Designing a nanobody against an MmcQ/YjbR family protein

A single histidine sits on one helix of the target site, with acidic and basic side chains around it and a cluster of leucines nearby. The target is an MmcQ/YjbR family DNA-binding protein from Candidatus Saccharibacteria, possibly just one domain of it, and the binder is a 113-residue nanobody. Every structure and every verdict on binding here comes from computation, not experiment.

Target sequence: MSESEVRQLIAGYDGVVLDDRSTPELAIYSIKGQVMAVVHPGSQPVSIGLRCDPNLGELLRRQYESVSLESGLNKKRFINILLVGQLSDEEIKSQIRHAYEETNRLLTAGS

Starting nanobody: DVQLVESGGGLVQPGGSLRLSCAASESMSPFSIMAWYRQGPGEQRELVAVILGPQTKIYADSVKGRFTISRDNAKNMVYLLMSNLRPEDTAVYYCNRINRDPWGQGTQVTVSS

Backbone model:
Amino acid sequence: MSESEVRQLIAGYDGVVLDDRSTPELAIYSIKGQVMAVVHPGSQPVSIGLRCDPNLGELLRRQYESVSLESGLNKKRFINILLVGQLSDEEIKSQIRHAYEETNRLLTAGS
Amino acid sequence: DVQLVESGGGLVQPGGSLRLSCAASESMSPFSIMAWYRQGPGEQRELVAVILGPQTKIYADSVKGRFTISRDNAKNMVYLLMSNLRPEDTAVYYCNRINRDPWGQGTQVTVSS
């Protein structure tokens, strides 16, 4: 998937906005102020950070060299994925959906 | 709400095999992540197998090479094929959409030593 395709997919989820904290080097997508995803424009290869269940994230990082900790965010809650790495487009779409669901779960669980 | 019903557990000898089934009450997105968890006596529930998208399968180190997760979206089913079972695999097994309420009742797997 291209950077623009990933950004369109993320922004297509209900309630997701490009966050005001974004910079030209870091596109931040959030739901009601909670960060869901980040896109690293200009990284080589292009990478994204996604909110992820900590146990799932640990398994993904063990399985895939192209999945790592997201250094700019809470390392227990986010993974980094290279877009032209070991994950297929379908797997990346599944992780984006998971990020959306996890972010909403935190919003409904937190007061 | 998607209801998840686990079945197929039982008593087996070490080295034996079982196939667990998880029936979902309705169709889910092909991009839904599905997983098997297990909980041994006095232990916390642990994630043991994950299926990402249609075909990608990920396993905890303790079960890698012995367990296989699969799904049949047409039947709204997820499976866990367990082979070369060990006493340490004794647990209640649950399927889930990654730590999401509600949880099913699970299915008991007992591997006799």
């Amino acid at each position: 998937m291209s950077e623009s395709e990933v950004r369109q997919l993320i922004a297509g989820y209900d309630g997701v906005v490009l966050d005001d904290r974004s910079t030209p080097e870091l596109a931040i997508y959030s739901i009601k102020g909670q960060v869901m995803a980040v896109v690293h424009p200009g990284s080589q290869p292009v990478s994204i950070g996604l909110r992820c269940d900590p146990n799932l994230g640990e398994l993904l990082r063990r399985q895939y060299e192209s999945v790592s900790l997201e250094s700019g965010l809470n390392k227990k809650r986010f993974i980094n994925i290279l877009l032209v790495g070991q994950l297929s487009d379908e797997e990346i779409k599944s992780q984006i959906r998971h990020a959306y669901e996890e972010t909403n779960r935190l919003l409904t669980a937190g007061s | 709400d998607v209801q998840l019903v686990e079945s197929g557990g039982g008593l087996v000898q070490p080295g034996g095999s079982l196939r667990l089934s998880c029936a979902a009450s309705e169709s889910m997105s092909p991009f839904s992540i599905m997983a098997w968890y297990r909980q041994g006596p006095g232990e916390q529930r642990e994630l043991v197998a994950v299926i990402l998208g249609p075909q990608t399968k990920i396993y905890a180190d303790s079960v890698k090479g012995r367990f296989t997760i699969s799904r049949d979206n047409a039947k709204n089913m997820v499976y866990l094929l367990m082979s070369n079972l060990r006493p340490e695999d004794t647990a209640v097994y649950y399927c889930n959409r990654i730590n999401r309420d509600p949880w099913g009742q699970g299915t008991q797997v007992t591997v006799s030593s």

Numbering runs sequentially along each chain, without an antibody scheme. In the starting model, the binder's Ile33 (CDR1) and Ile98 (CDR3) flank that histidine, target His98. Binder Leu47, Val50 and Ile58 cover the patch formed by target Leu56, Leu59 and Leu60. Binder Asp61 and Arg100 form salt bridges with target Arg62 and Glu101, respectively.

Each candidate mutates the incumbent, the best design so far, and is judged against it. Mutations carry forward only when their candidate takes over.

What does F31L/L52I do in CDR1 and CDR2? Result: the pair is predicted to bind better and becomes the incumbent. Binder Leu31 keeps phenylalanine's contacts with target Lys93 and Ser94, including the backbone hydrogen bond to Ser94, but lets go of Glu90. Binder Ile52 settles against target Glu91, which leucine only grazed, while binder Ile58 loses target Gln63. Branching nearer the backbone may suit position 52, though neither mutation is tested alone.

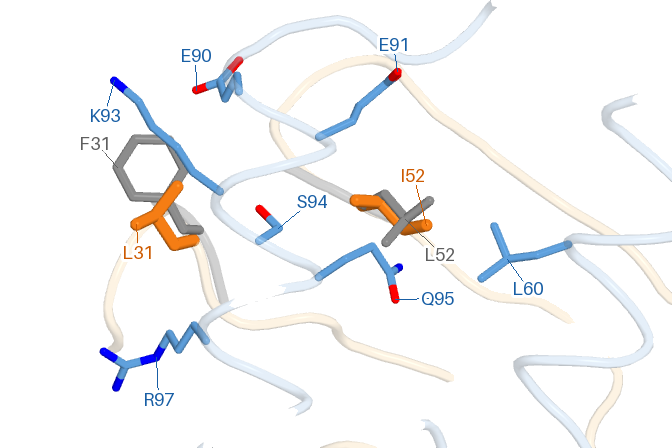
F31L/L52I near target Glu90, Glu91, Lys93 and Ser94, with old side chains gray, new ones orange and target residues blue. Only one of the repeated predictions is pictured each time, with dashes for its possible hydrogen bonds; the text follows the consensus of the predictions, so the two can differ.

How does T56I/N99G fare in CDR2 and CDR3? Result: predicted affinity falls. Binder position 56 trades threonine's hydrogen bond to target Glu91 for nonpolar contact with Tyr64 and Leu87, still touching Glu91. Binder Asn99 only brushed target Asp53 and Arg105, and glycine makes a backbone hydrogen bond to Arg105. Glycine may also loosen the loop, but this pair cannot separate the causes.

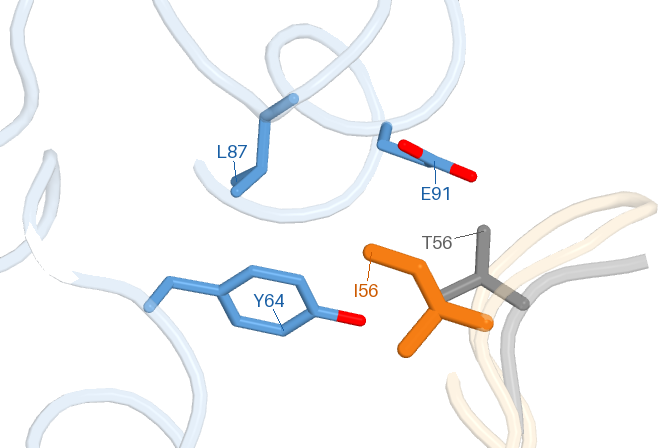
T56I with target Tyr64, Leu87 and Glu91.

What follows from L31W/S32A/I33P, all in CDR1? Result: the calculation strongly disfavors it. No reliable complex emerges, so the new contacts are unknown. In the incumbent, binder Leu31 and Ile33 hold the target helix at Lys93, Ser94 and His98, while Ser32 skims target Arg97. A bulky tryptophan and a backbone-constraining proline could each disturb that fit.

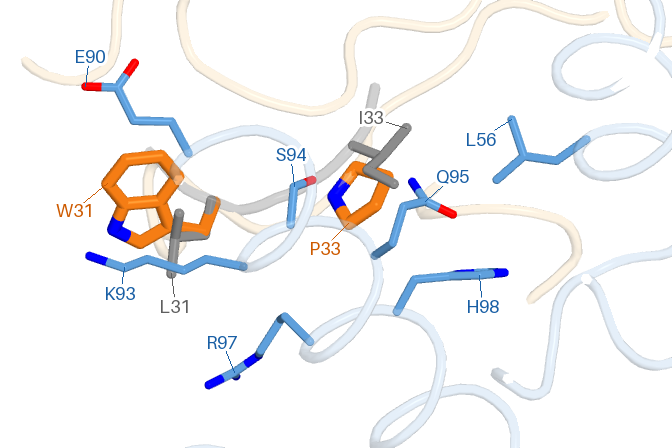
L31W and I33P near target Lys93, Ser94, Arg97 and His98.

What about S32E/R100W, in CDR1 and CDR3? Result: predicted affinity is essentially unchanged, and the incumbent stays. Binder Glu32 turns a faint contact with target Arg97 into a salt bridge, but sits near the like charge of target Glu101. Binder Trp100 leans on Glu101 without arginine's salt bridge. The electrostatic gains and losses may cancel.

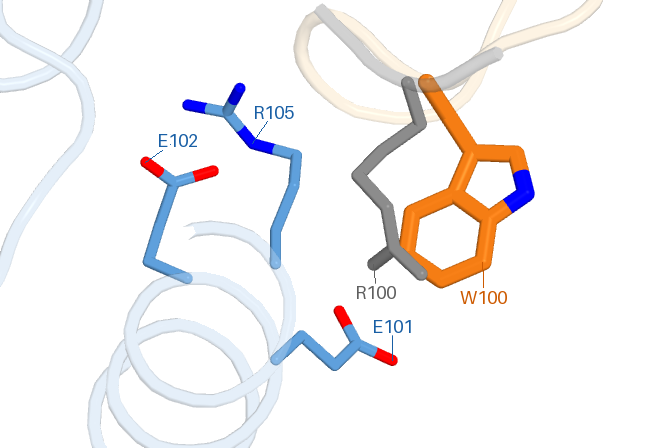
R100W with target Glu101, Glu102 and Arg105.

What does T56I do by itself in CDR2? Result: it is predicted to bind about as well as the incumbent and is not kept. Isoleucine again gives up the hydrogen bond to target Glu91 and reaches Tyr64 and Leu87, apparently an even exchange. That points to N99G, alone or in combination, as the source of the earlier decline.

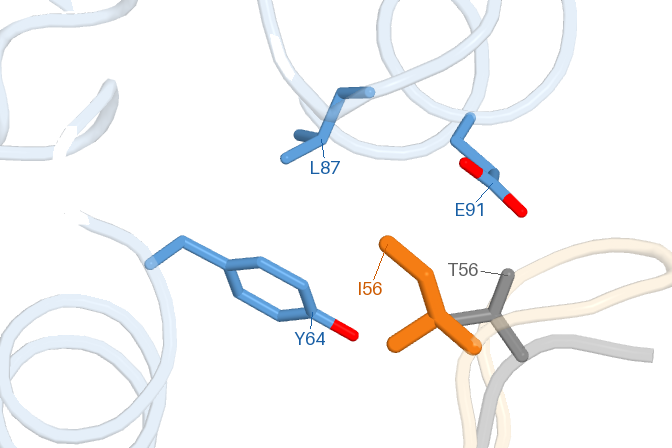
T56I beside target Tyr64, Leu87 and Glu91.

How does S32D/R100Q compare, in CDR1 and CDR3? Result: the calculation has no real preference, so the incumbent remains. Binder Asp32 pairs with target Arg97 and lies close to Glu101, as glutamate did. Binder Gln100 loses the bridge to Glu101 and only grazes target Glu102 and Arg105, while binder Ile58 regains target Gln63. Once more, one salt bridge seems to substitute for another.

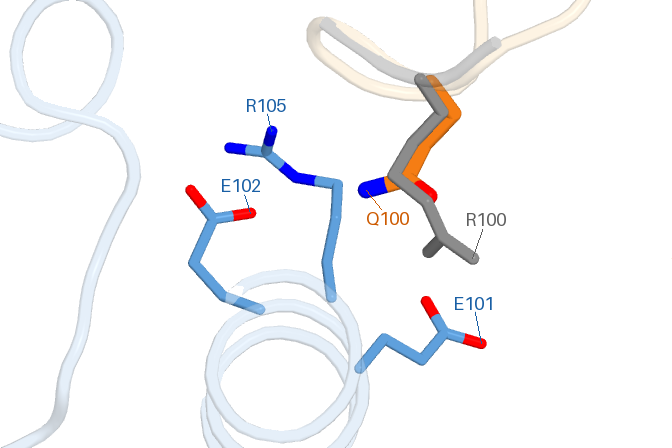
R100Q near target Glu101, Glu102 and Arg105.

What happens with L31I/I33A/T56F, across CDR1 and CDR2? Result: it is expected to reduce affinity sharply. Binder Ile31 moves to target Arg97, abandoning Lys93 and the hydrogen bond to Ser94, and Ala33 scarcely reaches target His98. Binder Phe56 replaces threonine's hydrogen bond with broad contact across target Leu60, Tyr64, Leu87 and Glu91, and binder Ile52 shifts from Glu91 to Ser94. Hydrogen bonds appear from binder Ser32 to target Glu101 and from the backbone of binder Tyr59 to target Gln63. The weakened CDR1 packing plausibly outweighs these additions.

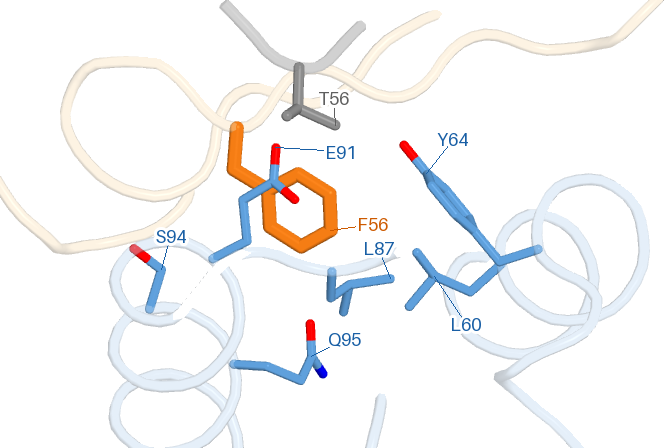
T56F among target Leu60, Tyr64, Leu87 and Glu91.

Where does I58S/I98V, in CDR2 and CDR3, leave the design? Result: it is predicted to bind far worse. The model finds no dependable placement for the nanobody. In the incumbent, binder Ile58 covers target Leu59 and Leu60, and Ile98 meets target Asp53, Leu56 and His98. Both side chains shrink, and serine is a poor chemical partner for leucines.

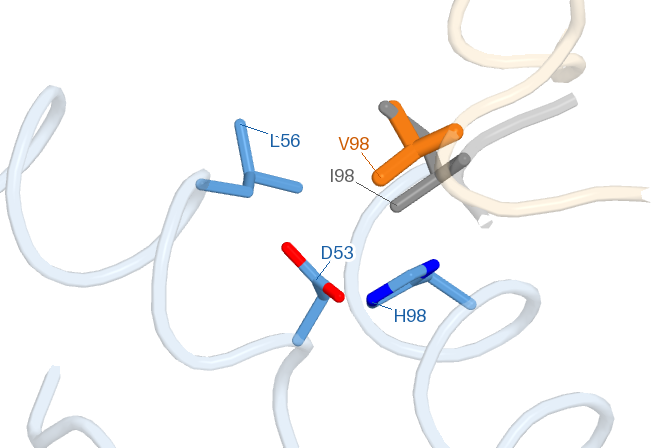
I98V with target Asp53, Leu56 and His98.

And I98V alone in CDR3? Result: predicted affinity holds level, and the mutation is not adopted. Valine, branched and nonpolar like isoleucine, preserves the contacts with target Asp53, Leu56 and His98. The previous loss therefore probably owes most to I58S, which suggests that the leucine patch needs hydrophobic cover.

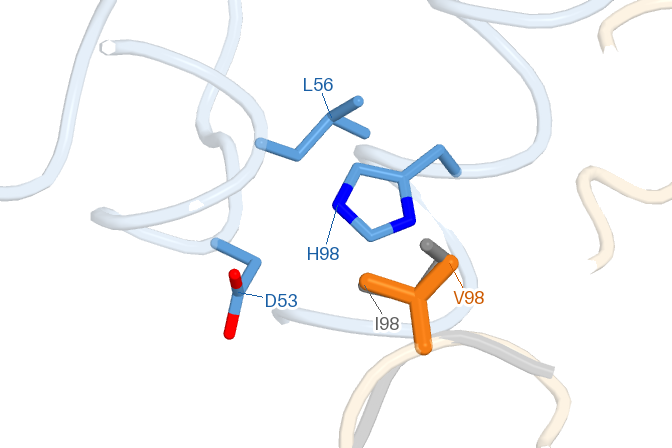
I98V beside target Asp53, Leu56 and His98.

What comes of V50T/T56L/N99V, in CDR2 and CDR3? Result: predicted affinity falls steeply. Binder Thr50 still touches target Leu56, but brings a hydroxyl to a greasy surface. Binder Leu56 adds target Tyr64 and hydrogen-bonds to Glu91 through its backbone, while binder Val99 rests on target Arg105, which asparagine hardly reached. Burying the hydroxyl may be costly, but the contacts do not explain so large a drop.

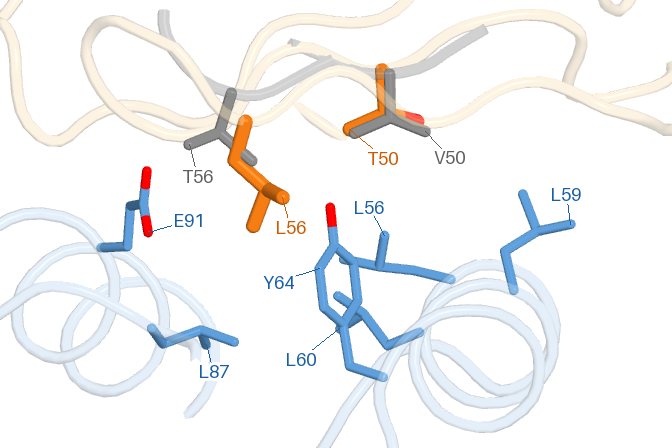
T56L and V50T near target Leu56, Tyr64, Leu87 and Glu91.

How is I52R/T56H/I98N received, in CDR2 and CDR3? Result: it is heavily disfavored by the calculation. There is no trustworthy bound arrangement to inspect. Binder positions 52 and 56 previously lay against target Glu91, and position 98 against target Asp53, Leu56 and His98. Arginine might seem a natural partner for glutamate, but replacing two isoleucines with polar side chains may undo close packing. No single mutation can be blamed.

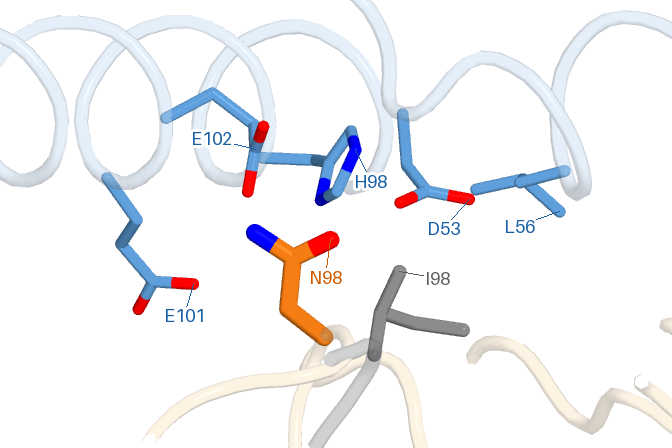
I98N, laid onto the earlier design's pose, with target Asp53, Leu56 and His98.

What does S32E/I98Q bring to CDR1 and CDR3? Result: this candidate is expected to reduce affinity greatly. Binder Glu32 again bridges to target Arg97, while Gln98 keeps target Leu56 and His98 but loses Asp53. Since S32E appeared earlier without a net penalty, suspicion falls on glutamine, whose flexible, polar side chain may fill this spot less well than isoleucine or valine.

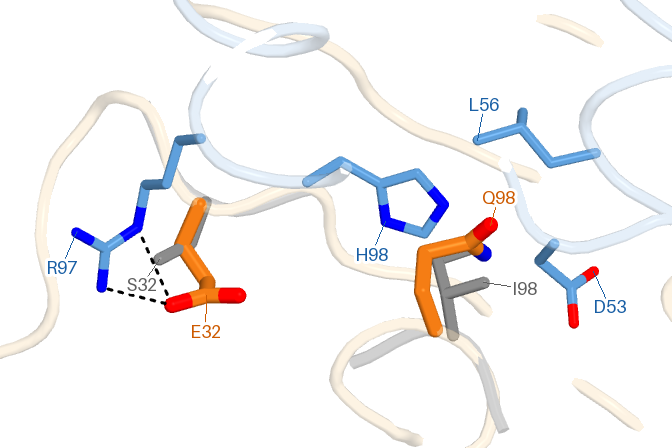
I98Q and S32E with target Asp53, Leu56, Arg97 and His98.

What is the effect of I98V/R100G within CDR3? Result: predicted binding stays about the same, and so does the incumbent. Binder Val98 retains isoleucine's partners, and Gly100 has no lasting contact with the target. Binder Arg97 takes over the salt bridge to target Glu101, binder Asn99 hydrogen-bonds to target Asp53, and binder Leu31 reaches target Arg97. Neighbors seem able to compensate for the missing arginine.

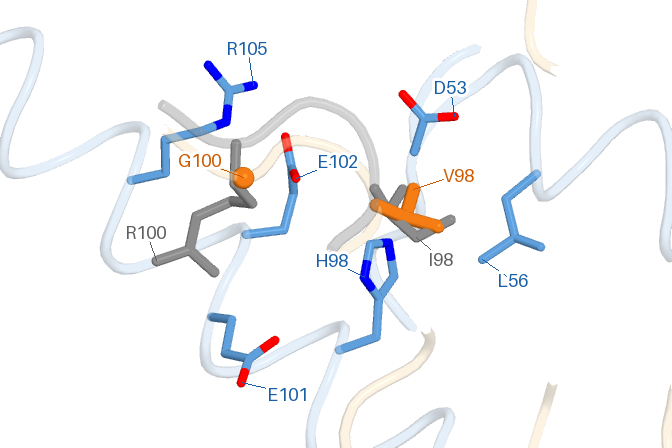
I98V/R100G near target Asp53, Leu56, His98 and Glu101.

How does S32D/T56I/I58L perform across CDR1 and CDR2? Result: it is expected to enhance affinity, and it becomes the incumbent. Binder Asp32 bridges to target Arg97, still near the like-charged Glu101, and Ile56 exchanges threonine's hydrogen bond for contact with target Tyr64 and Leu87. Binder Leu58 keeps target Leu59 and Leu60 and adds Gln63. Binder Leu31 also gains target Arg97, and Ile52 gains target Leu60, although the two chains' Arg97 residues come close. Fuller hydrophobic coverage may explain the gain, but I58L is never isolated and the three mutations may cooperate.

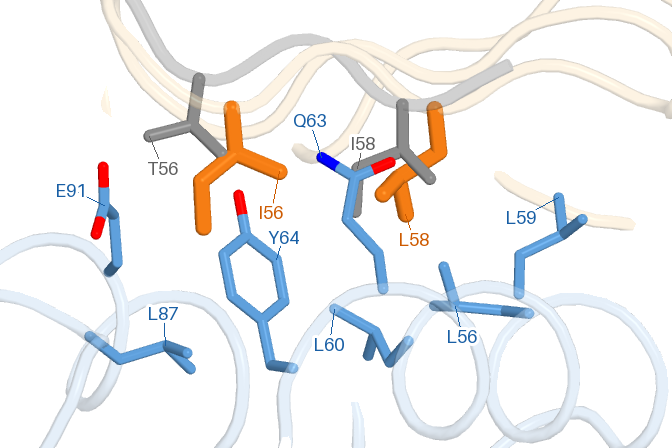
I58L and T56I against target Leu59, Leu60, Gln63, Tyr64 and Leu87.

What does I56Y do in CDR2? Result: the candidate is predicted to bind worse. Tyrosine keeps isoleucine's contacts with target Tyr64 and Glu91 but loses Leu87, and binder Ile52 parts from target Leu60. A long ring with a polar tip apparently fits this recess less well than a compact, branched side chain.

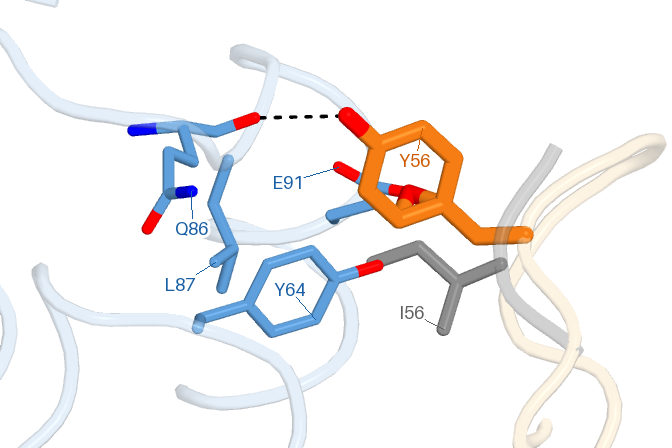
I56Y with target Tyr64, Gln86, Leu87 and Glu91.

What about I33T/Y59V, in CDR1 and CDR2? Result: the calculation disfavors the pair. Binder Ile33 sat against target Leu56, Ser94 and His98, whereas threonine only brushes Leu56, Ser94 and Gln95. Binder position 59 hardly meets target Leu59 with either side chain. Nearby, binder Ile52 moves from target Glu91 to Gln95, Pro54 gains target Glu90, and Leu31 loses target Arg97. The smaller, more polar residue at 33 is the likelier cause, though an indirect effect of Y59V remains possible.

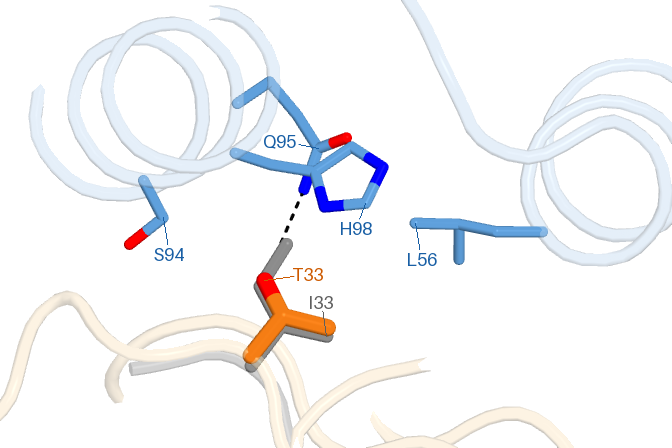
I33T near target Leu56, Ser94, Gln95 and His98.

How does Q55R fare in CDR2? Result: predicted affinity rises, and this candidate becomes the incumbent. Glutamine only skimmed target Glu91. Arginine forms a salt bridge with it and a hydrogen bond to the backbone of target Gln86, as its length and positive charge allow. These bonds appear to outweigh two losses: binder Ile52's contact with target Leu60 and binder Arg97's bridge to target Glu101.

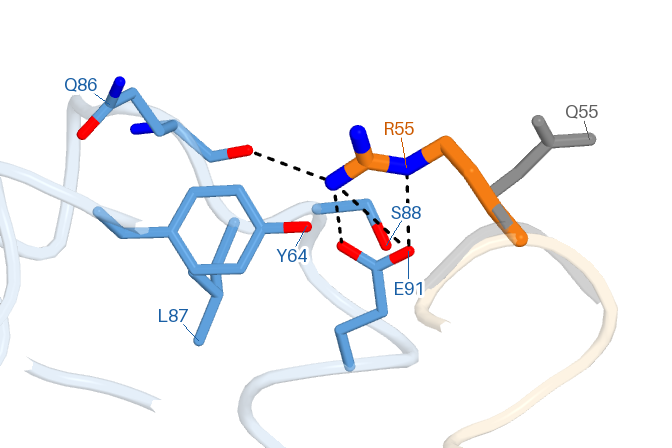
Q55R with target Gln86, Leu87, Ser88 and Glu91.

What follows from I52T/Y59T in CDR2? Result: it is expected to reduce affinity. Binder Thr52 hydrogen-bonds to target Gln95 instead of resting on Glu91, and binder Arg55 loses its bond to the target Gln86 backbone. Binder position 59 remains marginal to target Leu59. The new polar contact probably fails to repay the lost packing and hydrogen bond, though the two mutations are not separated.

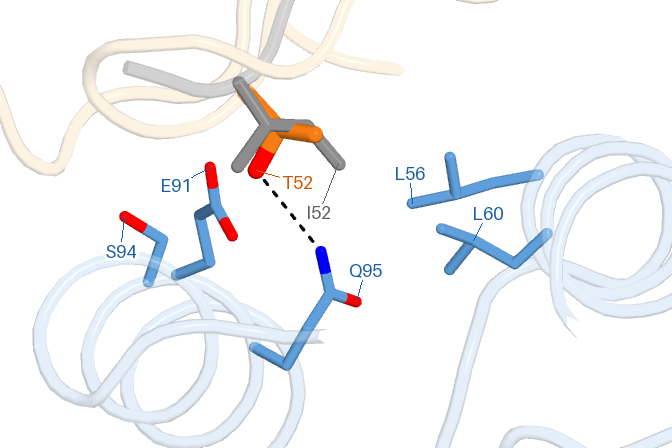
I52T among target Leu60, Glu91, Ser94 and Gln95.

What does L58W/I98S do in CDR2 and CDR3? Result: predicted affinity drops a long way. No convincing complex is modelled. Binder Leu58 had fitted against target Leu59, Leu60 and Gln63, and Ile98 against target Asp53 and His98. Tryptophan may crowd the first site and serine may underfill the second, but their shares are unknown.

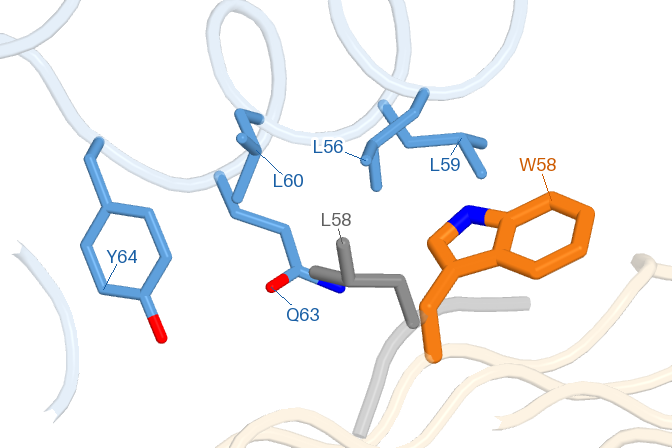
L58W near target Leu59, Leu60, Gln63 and Tyr64.

The best design overall is the Q55R candidate, which carries F31L/S32D/L52I/Q55R/T56I/I58L relative to the start. It is predicted to bind far better than the starting nanobody, and its modelled interface is a confident one.

Final nanobody: DVQLVESGGGLVQPGGSLRLSCAASESMSPLDIMAWYRQGPGEQRELVAVIIGPRIKLYADSVKGRFTISRDNAKNMVYLLMSNLRPEDTAVYYCNRINRDPWGQGTQVTVSS

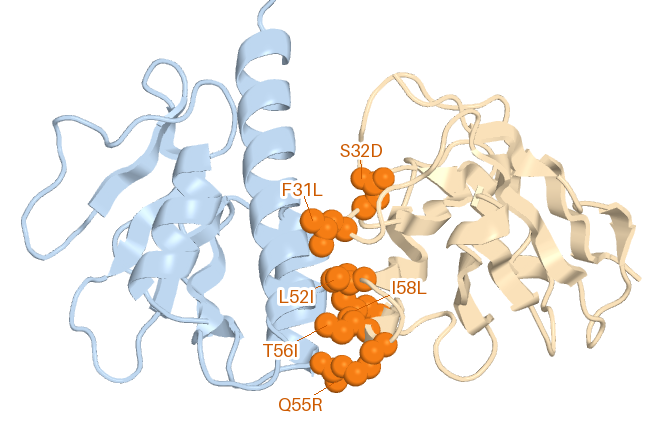
The final complex, target pale blue and binder pale orange, with side chains that differ from the start shown as orange spheres.

So what does this target want from a binder? The predictions favor medium-sized aliphatic side chains at the center. Binder Ile33 and Ile98 flank target His98, with valine tolerated at 98. Binder Leu47, Val50 and Leu58 cover the target's leucine patch, Ile52 and Ile56 lie against target Glu91, and Ile56 extends to target Tyr64 and Leu87. Binder Leu31 holds target Lys93 and Ser94.

Around that core, the predictions favor complementary charges. The clearest case is binder Arg55, which reaches target Glu91 and the Gln86 backbone. Binder Asp32 pairs with target Arg97, Asp61 with target Arg62, and Arg100 with target Glu101, although Arg100 appears replaceable.

The calculation argues against tyrosine at binder position 56. On less direct evidence, since these mutations came in combination, it also argues against small or polar residues at 33, 50, 52, 58 and 98, tryptophan at 31 or 58, proline at 33 and glycine at 99. In these models, a new hydrogen bond or salt bridge is most promising when the hydrophobic core stays covered.